The target is a bacterial 16S rRNA (uracil(1498)-N(3))-methyltransferase: MILKNIFLYPDLVEFANREQDLLIVKDQTRHICNYLDRRLAVLKFHVDAFNRICVIGKSQSQEMYINSSSVLAVYIPFNMDECRSIKRSELGDYYSKLLKEGLKKCAAKYEIPIDALLSWLEEMKQDGYRNEWIFKEKTFKDHDIKCRLDCALTLDEFTLRLNVSKKGIELFSELILTTPPDEIAFQYKFKDVLIENDNIVVITRMNSESERVLFRTMIPAG

The starting design is a 65-residue minibinder: MIKEKFSFLERINVKLRVLIDDKGKVKVYDDDIEEGEIFDLSKYYKSGDSIQFDFRGYLVTVKLD

The two are predicted to dock like this:
């Protein structure tokens, strides 16, 4: 299998009575884990028995295991009150430390790209935990325009921005989607940018026709 | 025989279709997307007539009947 995804969140059973804290921590870790996921997608590292690693915060030690869905679950010491007391400016380092601890435990038992993973976490730290990428950039020669979809994923949210230019001059830049910072909320909301009936159309991966179009605008004059 | 159930993750506006086979294996789909099966960490508990499982850090509860 190819290792595709890394997750970090508190144990759902231990912290079942702290649902809001669970949701906050889960959201706050996605921008870092997503950063790793996008780099794993390029690396395409082969692993025999799993394609995902879940680093799970728990108060008591528990042996790691591989579940029936090809997920390696690894457990690290975690205190919810401590986590929730961390200053916003220090959260990146805090979650990165937890990820490093869990990934090192996995590397002790399984062959994973541990040097790459640790290096990527350090690179992200040096960049201030920024996670931004271009989803798609297309030139429409018949209309002499270029369209670019820019993604940003933070502690608080995901955003998608449509930028349209002509001959290197920006015609407009619009924020067309804002979601919670969870890939399941956003990753299927955009698929492509097209020209339809003299309109710029951003389409989704949604099945229904009523949800096919995320954003539509007329091609700017000029 | 496969049981088909639905769960709604209100916070992110996601509807899950949950298929449970005769052996109790669970598969999860997002009904609204074109790409089919979404499956994540599957650790679940059976409690009376319900099952619970971990879907991407969400604790999902599905009533079997």
């Amino acid at each position: 299998m190819i290792l595709k995804n890394i997750f970090l969140y508190p144990d759902l059973v231990e912290f079942a009575n702290r649902e809001q804290d669970l949701l906050i921590v889960k959201d706050q870790t996605r921008h870092i884990c997503n950063y790793l996921d996008r780099r794993l997608a390029v690396l395409k590292f082969h692993v025999d028995a799993f394609n995902r690693i879940c680093v799970i915060g728990k108060s008591q030690s528990q042996e790691m295991y591989i579940n029936s869905s090809s997920v390696l679950a690894v457990y690290i010491p975690f205190n919810m009150d401590e986590c929730r007391s961390i200053k916003r400016s220090e959260l990146g380092d805090y979650y990165s430390k937890l990820l490093k601890e869990g990934l090192k435990k996995c590397a002790a038992k399984y062959e994973i790209p541990i040097d790459a993973l640790l290096s990527w976490l350090e690179e992200m730290k040096q960049d201030g935990y920024r996670n931004e990428w271009i989803f798609k950039e297309k030139t429409f020669k018949d209309h002499d325009i270029k369209c670019r979809l820019d993604c940003a994923l933070t502690l608080d949210e995901f955003t998608l921005r449509l930028n349209v230019s002509k001959k290197g001059i920006e015609l407009f830049s619009e924020l067309i989607l804002t979601t919670p910072p969870d890939e399941i909320a956003f990753q299927y909301k955009f698929k492509d940018v097209l020209i339809e009936n003299d309109n710029i159309v951003v389409i989704t991966r949604m099945n229904s026709e009523s949800e096919r179009v995320l954003f539509r605008t007329m091609i700017p004059a000029g | 025989m496969i049981k088909e159930k639905f769960s709604f993750l209100e916070r992110i506006n996601v509807k899950l279709r949950v298929l449970i086979d005769d052996k109790g294996k669970v598969k999860v789909y997002d009904d609204d997307i074109e790409e089919g099966e979404i499956f994540d960490l599957s650790k679940y508990y059976k409690s009376g007539d319900s099952i619970q499982f971990d879907f991407r850090g969400y604790l999902v509860t599905v009533k079997l009947d």

The site on the target combines nonpolar patches (F7, Y9 and L12; P180, I184, A185 and Y188) with charged residues such as D27, R52, E183 and R205. Target loops around S68 and N207 offer hydrogen bonds. Every statement about binding rests on a predicted score for the interface, and the structures too are computed, not measured. Each round mutates the baseline, the best design up to that point.

## Round 1: I33D, F39L, R56Y

Together, I33D, F39L and R56Y are predicted to weaken binding greatly. In the baseline, binder I33 rests against target Y188, the F39 backbone hydrogen-bonds to target R52, and R56 forms a salt bridge with target E183. The variant cannot be placed reliably, and no single mutation can be blamed.

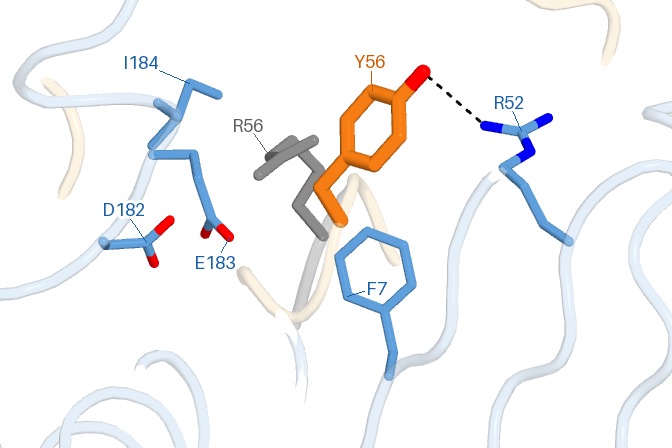
R56Y is shown with the old side chain in gray, the new one in orange, and target F7, R52, D182, E183 and I184 in blue. In every panel, a dashed line is a polar contact in that particular model; the text goes by what most predictions agree on, which may be fewer bonds.

## Round 2: Y58N

Y58N is computed to be unfavorable. From its binder strand, the tyrosine lies against target L23 and K26 and hydrogen-bonds to K26 and D182. Asparagine is polar but short and has no ring, so it probably cannot span these partners, although its pose is uncertain.

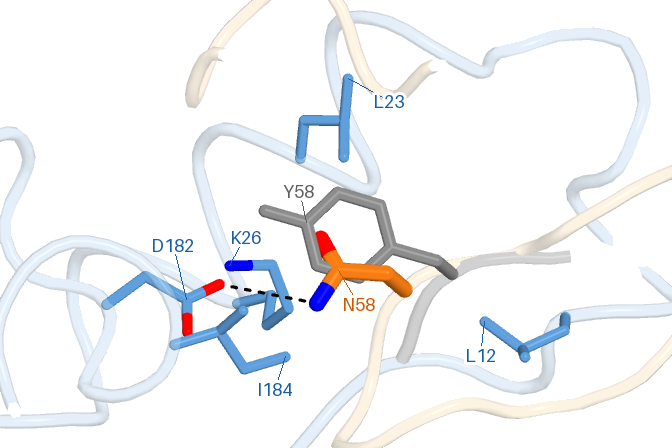
Y58N is shown near target L12, L23, K26, D182 and I184.

## Round 3: V14I, D32P, R56Y

The combination of V14I, D32P and R56Y is inferior by the score. Binder V14 only grazes target I184, while D32 pairs backbone to backbone with target N207. Proline restricts the backbone and might disturb that pairing, and tyrosine again removes the charge at position 56. Without a dependable model, these explanations remain open.

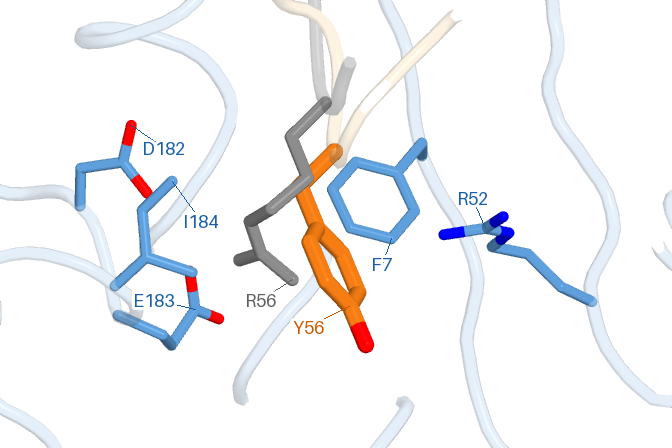
R56Y is shown among target F7, R52, D182, E183 and I184.

## Round 4: E35Q

E35Q is predicted to weaken binding. This binder loop glutamate forms a salt bridge with target R205. Glutamine has nearly the same size but is neutral, so lost charge attraction is the likely cause, though the new contacts are unresolved.

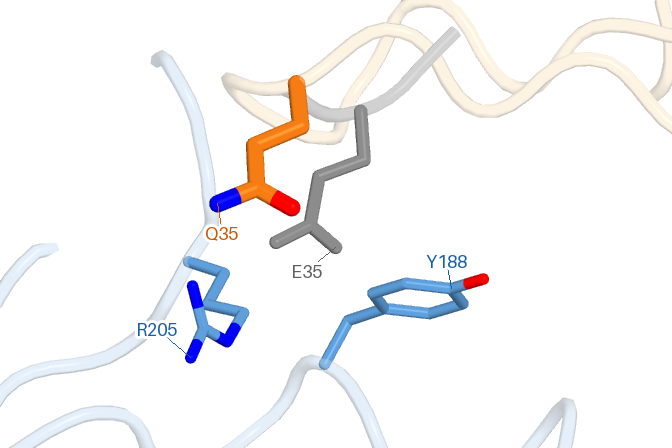
E35Q is shown beside target Y188 and R205.

## Round 5: G57Y

The computed effect of G57Y is unfavorable. The binder's loop glycine sits at the edge of contact with target Y9, L12 and K26. A large ring may crowd this space, or the loop may need backbone angles that suit glycine. No trustworthy structure is available to decide.

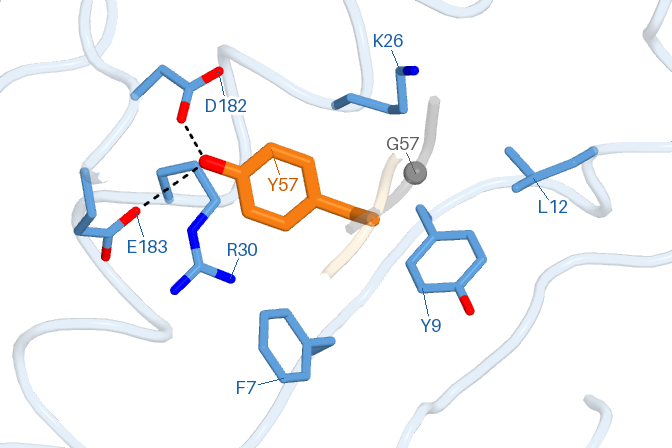
G57Y is shown with target residues including Y9, L12 and K26.

## Round 6: D32T

D32T leaves predicted binding about the same, and the baseline stays. Threonine keeps the loop's hydrogen bond to target N207. That bond joins two backbones, which probably explains why it tolerates a new side chain that, unlike proline, leaves the backbone chemistry intact.

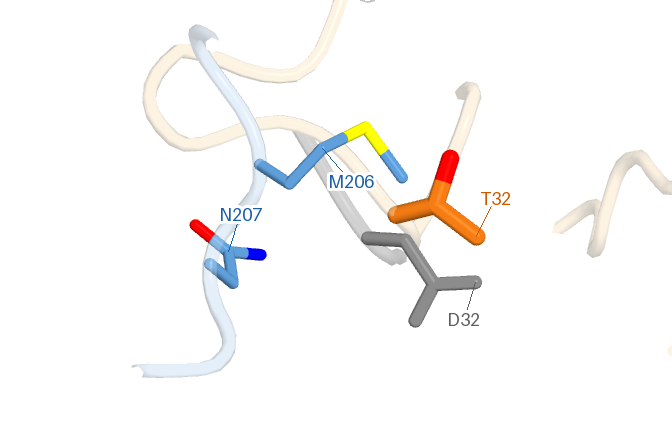
D32T is shown next to target M206 and N207.

## Round 7: E34T, F39R, L59E

With E34T, F39R and L59E, the design is far inferior by the score. Binder E34 forms salt bridges with target K191 and R205, which threonine cannot replace. F39R adds positive charge near target R52, and L59E puts a charge where leucine meets target L12. Each could hurt, but the variant has no reliable pose.

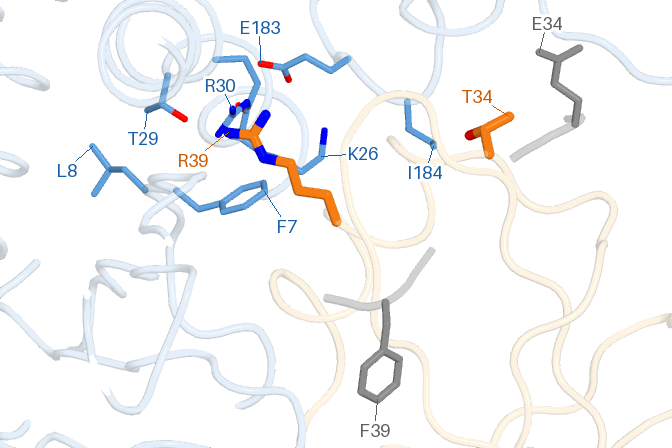
E34T and F39R are laid onto the earlier design's pose, with target residues including F7, K26, R30 and E183.

## Round 8: R56N

On its own, R56N is predicted to weaken binding greatly. The binder's loop arginine lies against target F7 and pairs with E183, despite the like charge of target R30 nearby. Asparagine's placement is uncertain, but it has neither the reach nor the charge. Loss of arginine may therefore also contribute to both R56Y results.

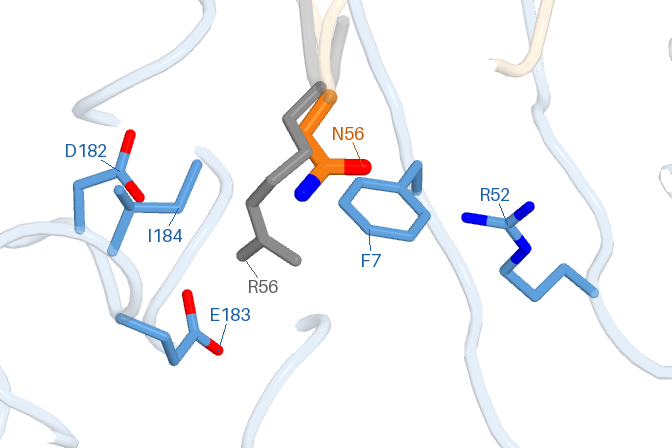
R56N is shown with target F7, R52, D182, E183 and I184.

## Round 9: K43E

K43E is computed to be favorable and enters the baseline. The lysine, on a binder strand, hydrogen-bonds to target Y75, whereas the glutamate only brushes target Y65 and N67. These contacts do not explain the gain, though removing a positive charge here may suit the target.

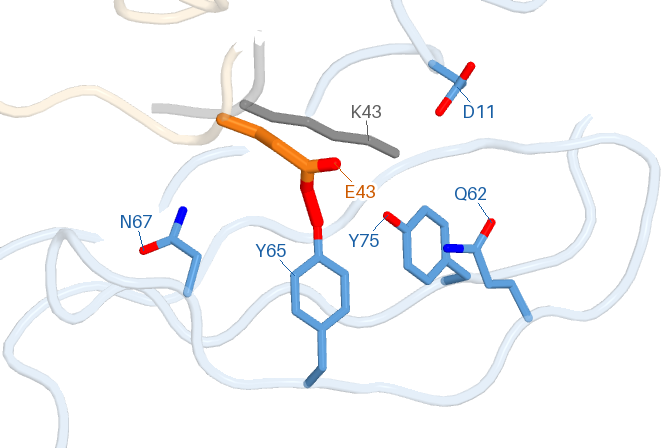
K43E is shown near target D11, Q62, Y65, N67 and Y75.

## Round 10: I12V

I12V is predicted to strengthen binding and is carried forward. In this binder loop, isoleucine touches target P180, D182, I184 and A185, and valine keeps all but P180. The smaller branched side chain may settle more easily here, but the contacts give no clear reason for the improvement.

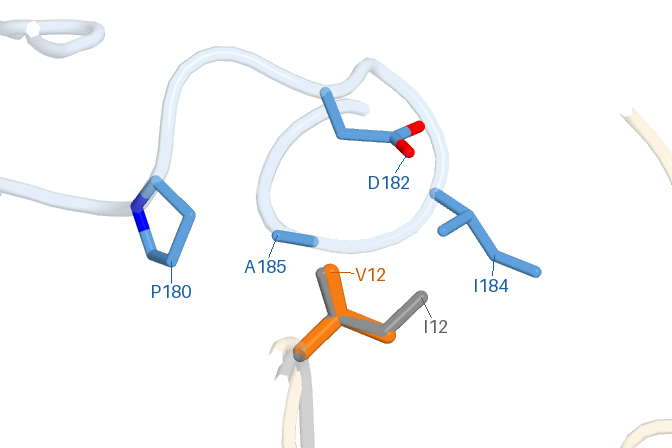
I12V is shown against target P180, D182, I184 and A185.

## Round 11: F8Y, E34D, E43S

F8Y, E34D and E43S are together about neutral by the score and are not kept. Binder position 8 has no steady contact, and position 43 only skims the target before and after. The shorter D34 loses the salt bridges to target K191 and R205, while binder D32 gains contacts with target M206 and N207. Either those bridges are dispensable or other changes offset their loss.

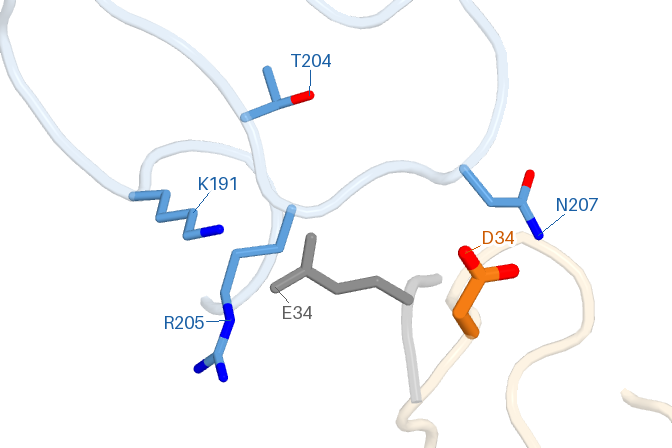
E34D is shown with target K191, T204, R205 and N207.

## Round 12: I33Q, E34S, D54V

The set I33Q, E34S and D54V is computed to be highly unfavorable. Binder I33 nestles against target Y188 and M206, a surface less suited to polar glutamine. Serine lacks the charge of E34, and valine cannot reproduce a side-chain hydrogen bond from binder D54 to target Y9. The new pose is unclear, and the losses cannot be separated.

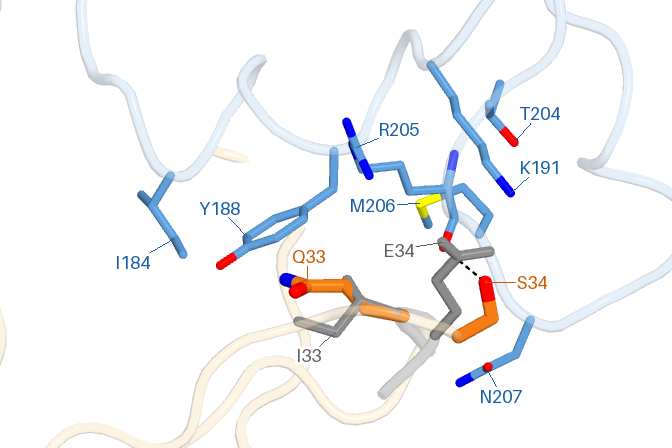
E34S and I33Q are shown with target residues including Y188, K191, R205 and M206.

## Round 13: F39T, R56M, G57A

Predicted binding weakens sharply with F39T, R56M and G57A. Binder M56 touches target I184 but gives up arginine's contacts with target F7 and E183. Binder A57 presses closer than glycine to target Y9 and K26, while position 39 still hardly reaches target R52. The bridge from binder E34 to target R205 also disappears. Round 8 makes R56M the leading suspect, without isolating it here.

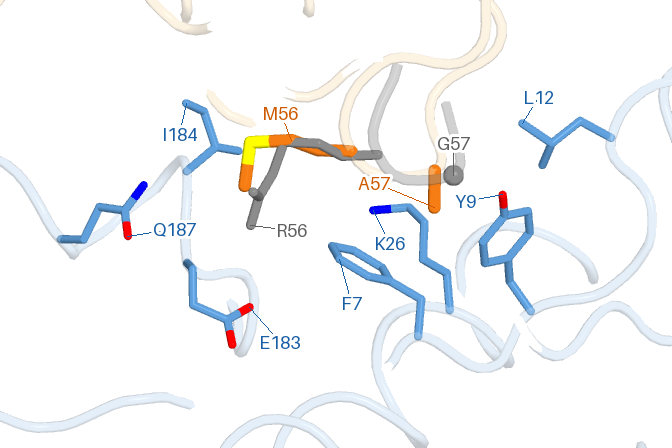
R56M and G57A are shown with target residues including F7, Y9, K26, E183 and I184.

## Round 14: F39L

F39L makes little difference to the score, so the baseline stands. Phenylalanine has only glancing contact with target R52, as does leucine with target I184 and Y188. This tolerance suggests that I33D or R56Y drives the loss in round 1, although the baseline there differs.

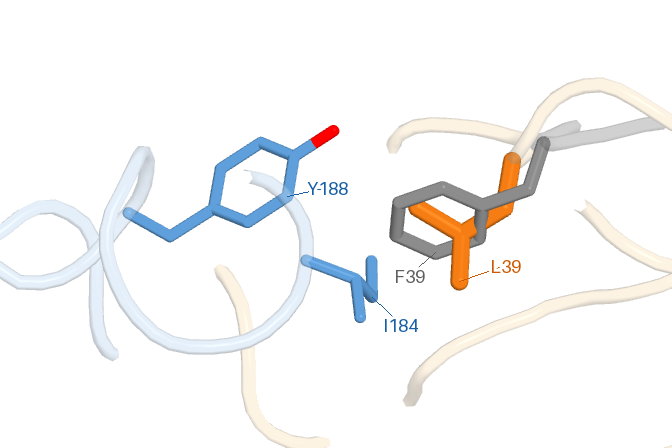
F39L is shown beside target I184 and Y188.

## Round 15: V12I, D31A, L41E

The variant with V12I, D31A and L41E is far superior by the score and becomes the baseline. Binder I12 regains target P180, A31 loses a backbone hydrogen bond to target N207, and the backbone at position 41 switches partners from target S69 to R52. Elsewhere, binder K25 gains target S68, binder D30 gains target Y188, and binder E34 lets go of target K191.

Because V12I reverses a favorable mutation, the gain may come from D31A, L41E or the combination. A new negative charge near target R52 is plausible help, but is not tested alone.

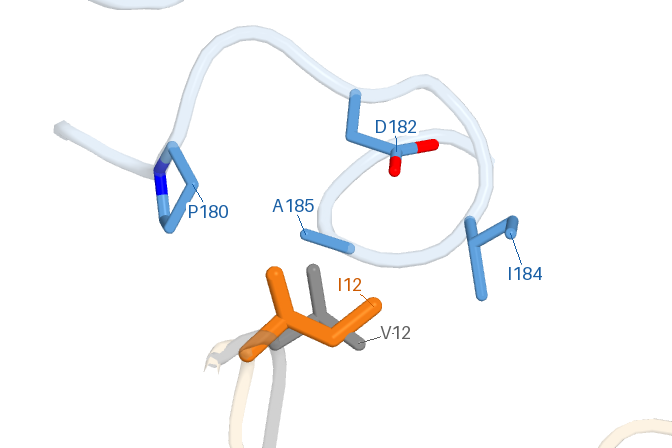
V12I is shown against target P180, D182, I184 and A185.

## Round 16: L9K

L9K is predicted to weaken binding greatly. The leucine, on a binder strand, only grazes target I184, and the lysine just reaches target T178. However, the pose shifts: binder D30, E37 and F39 lose their contacts with target Y188, R205 and Q187, respectively. Leucine may help set the binder's shape or seating in a way a charged residue cannot.

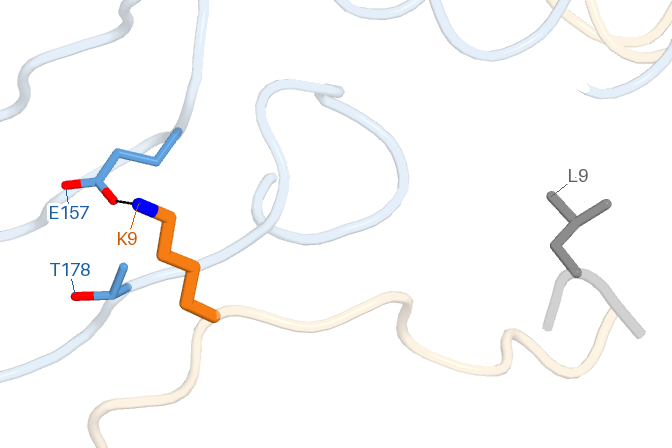
L9K is shown with the old binder laid onto the new pose, near target E157 and T178.

## What the target wants

The best design overall comes from round 15 and differs from the start by D31A, L41E and K43E: MIKEKFSFLERINVKLRVLIDDKGKVKVYDADIEEGEIFDESEYYKSGDSIQFDFRGYLVTVKLD

Its interface is modelled with confidence, and its predicted binding is far stronger than that of the starting design.

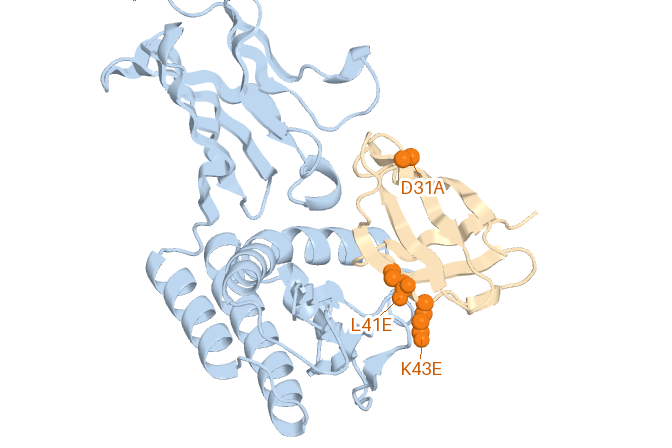
The whole final complex is shown with the target in pale blue, the binder in pale orange, and side chains that differ from the start as orange spheres.

The predictions favor a binder that covers the nonpolar surface around target I184 and Y188, here with I12, V14, I33, F39 and F55. Isoleucine and valine both serve at position 12, and leucine is tolerated at 39 in an earlier baseline. Single mutations support a long, positive arginine at 56 against target F7, an aromatic tyrosine at 58 against target L23 and K26, a small glycine between them, and a nonpolar leucine at 9.

Around this core, the predictions favor acidic binder residues. Glutamate is preferred to glutamine at 35 and to lysine at 43, where it ends up hydrogen-bonding to target S68. In the final model, binder E37 and D40 pair with target R205 and R52, binder D54 hydrogen-bonds to target Y9, and the basic binder R11 pairs with target D27, though none of these is tested alone. Binder position 32 appears to need mainly a backbone that can pair with target N207.

The changes to avoid, by these predictions, are replacing R56, shortening Y58, adding a large ring at 57, neutralizing E35 and putting lysine at 9. Proline at 32 and polar residues at 33 are also suspect, but appear only alongside other mutations.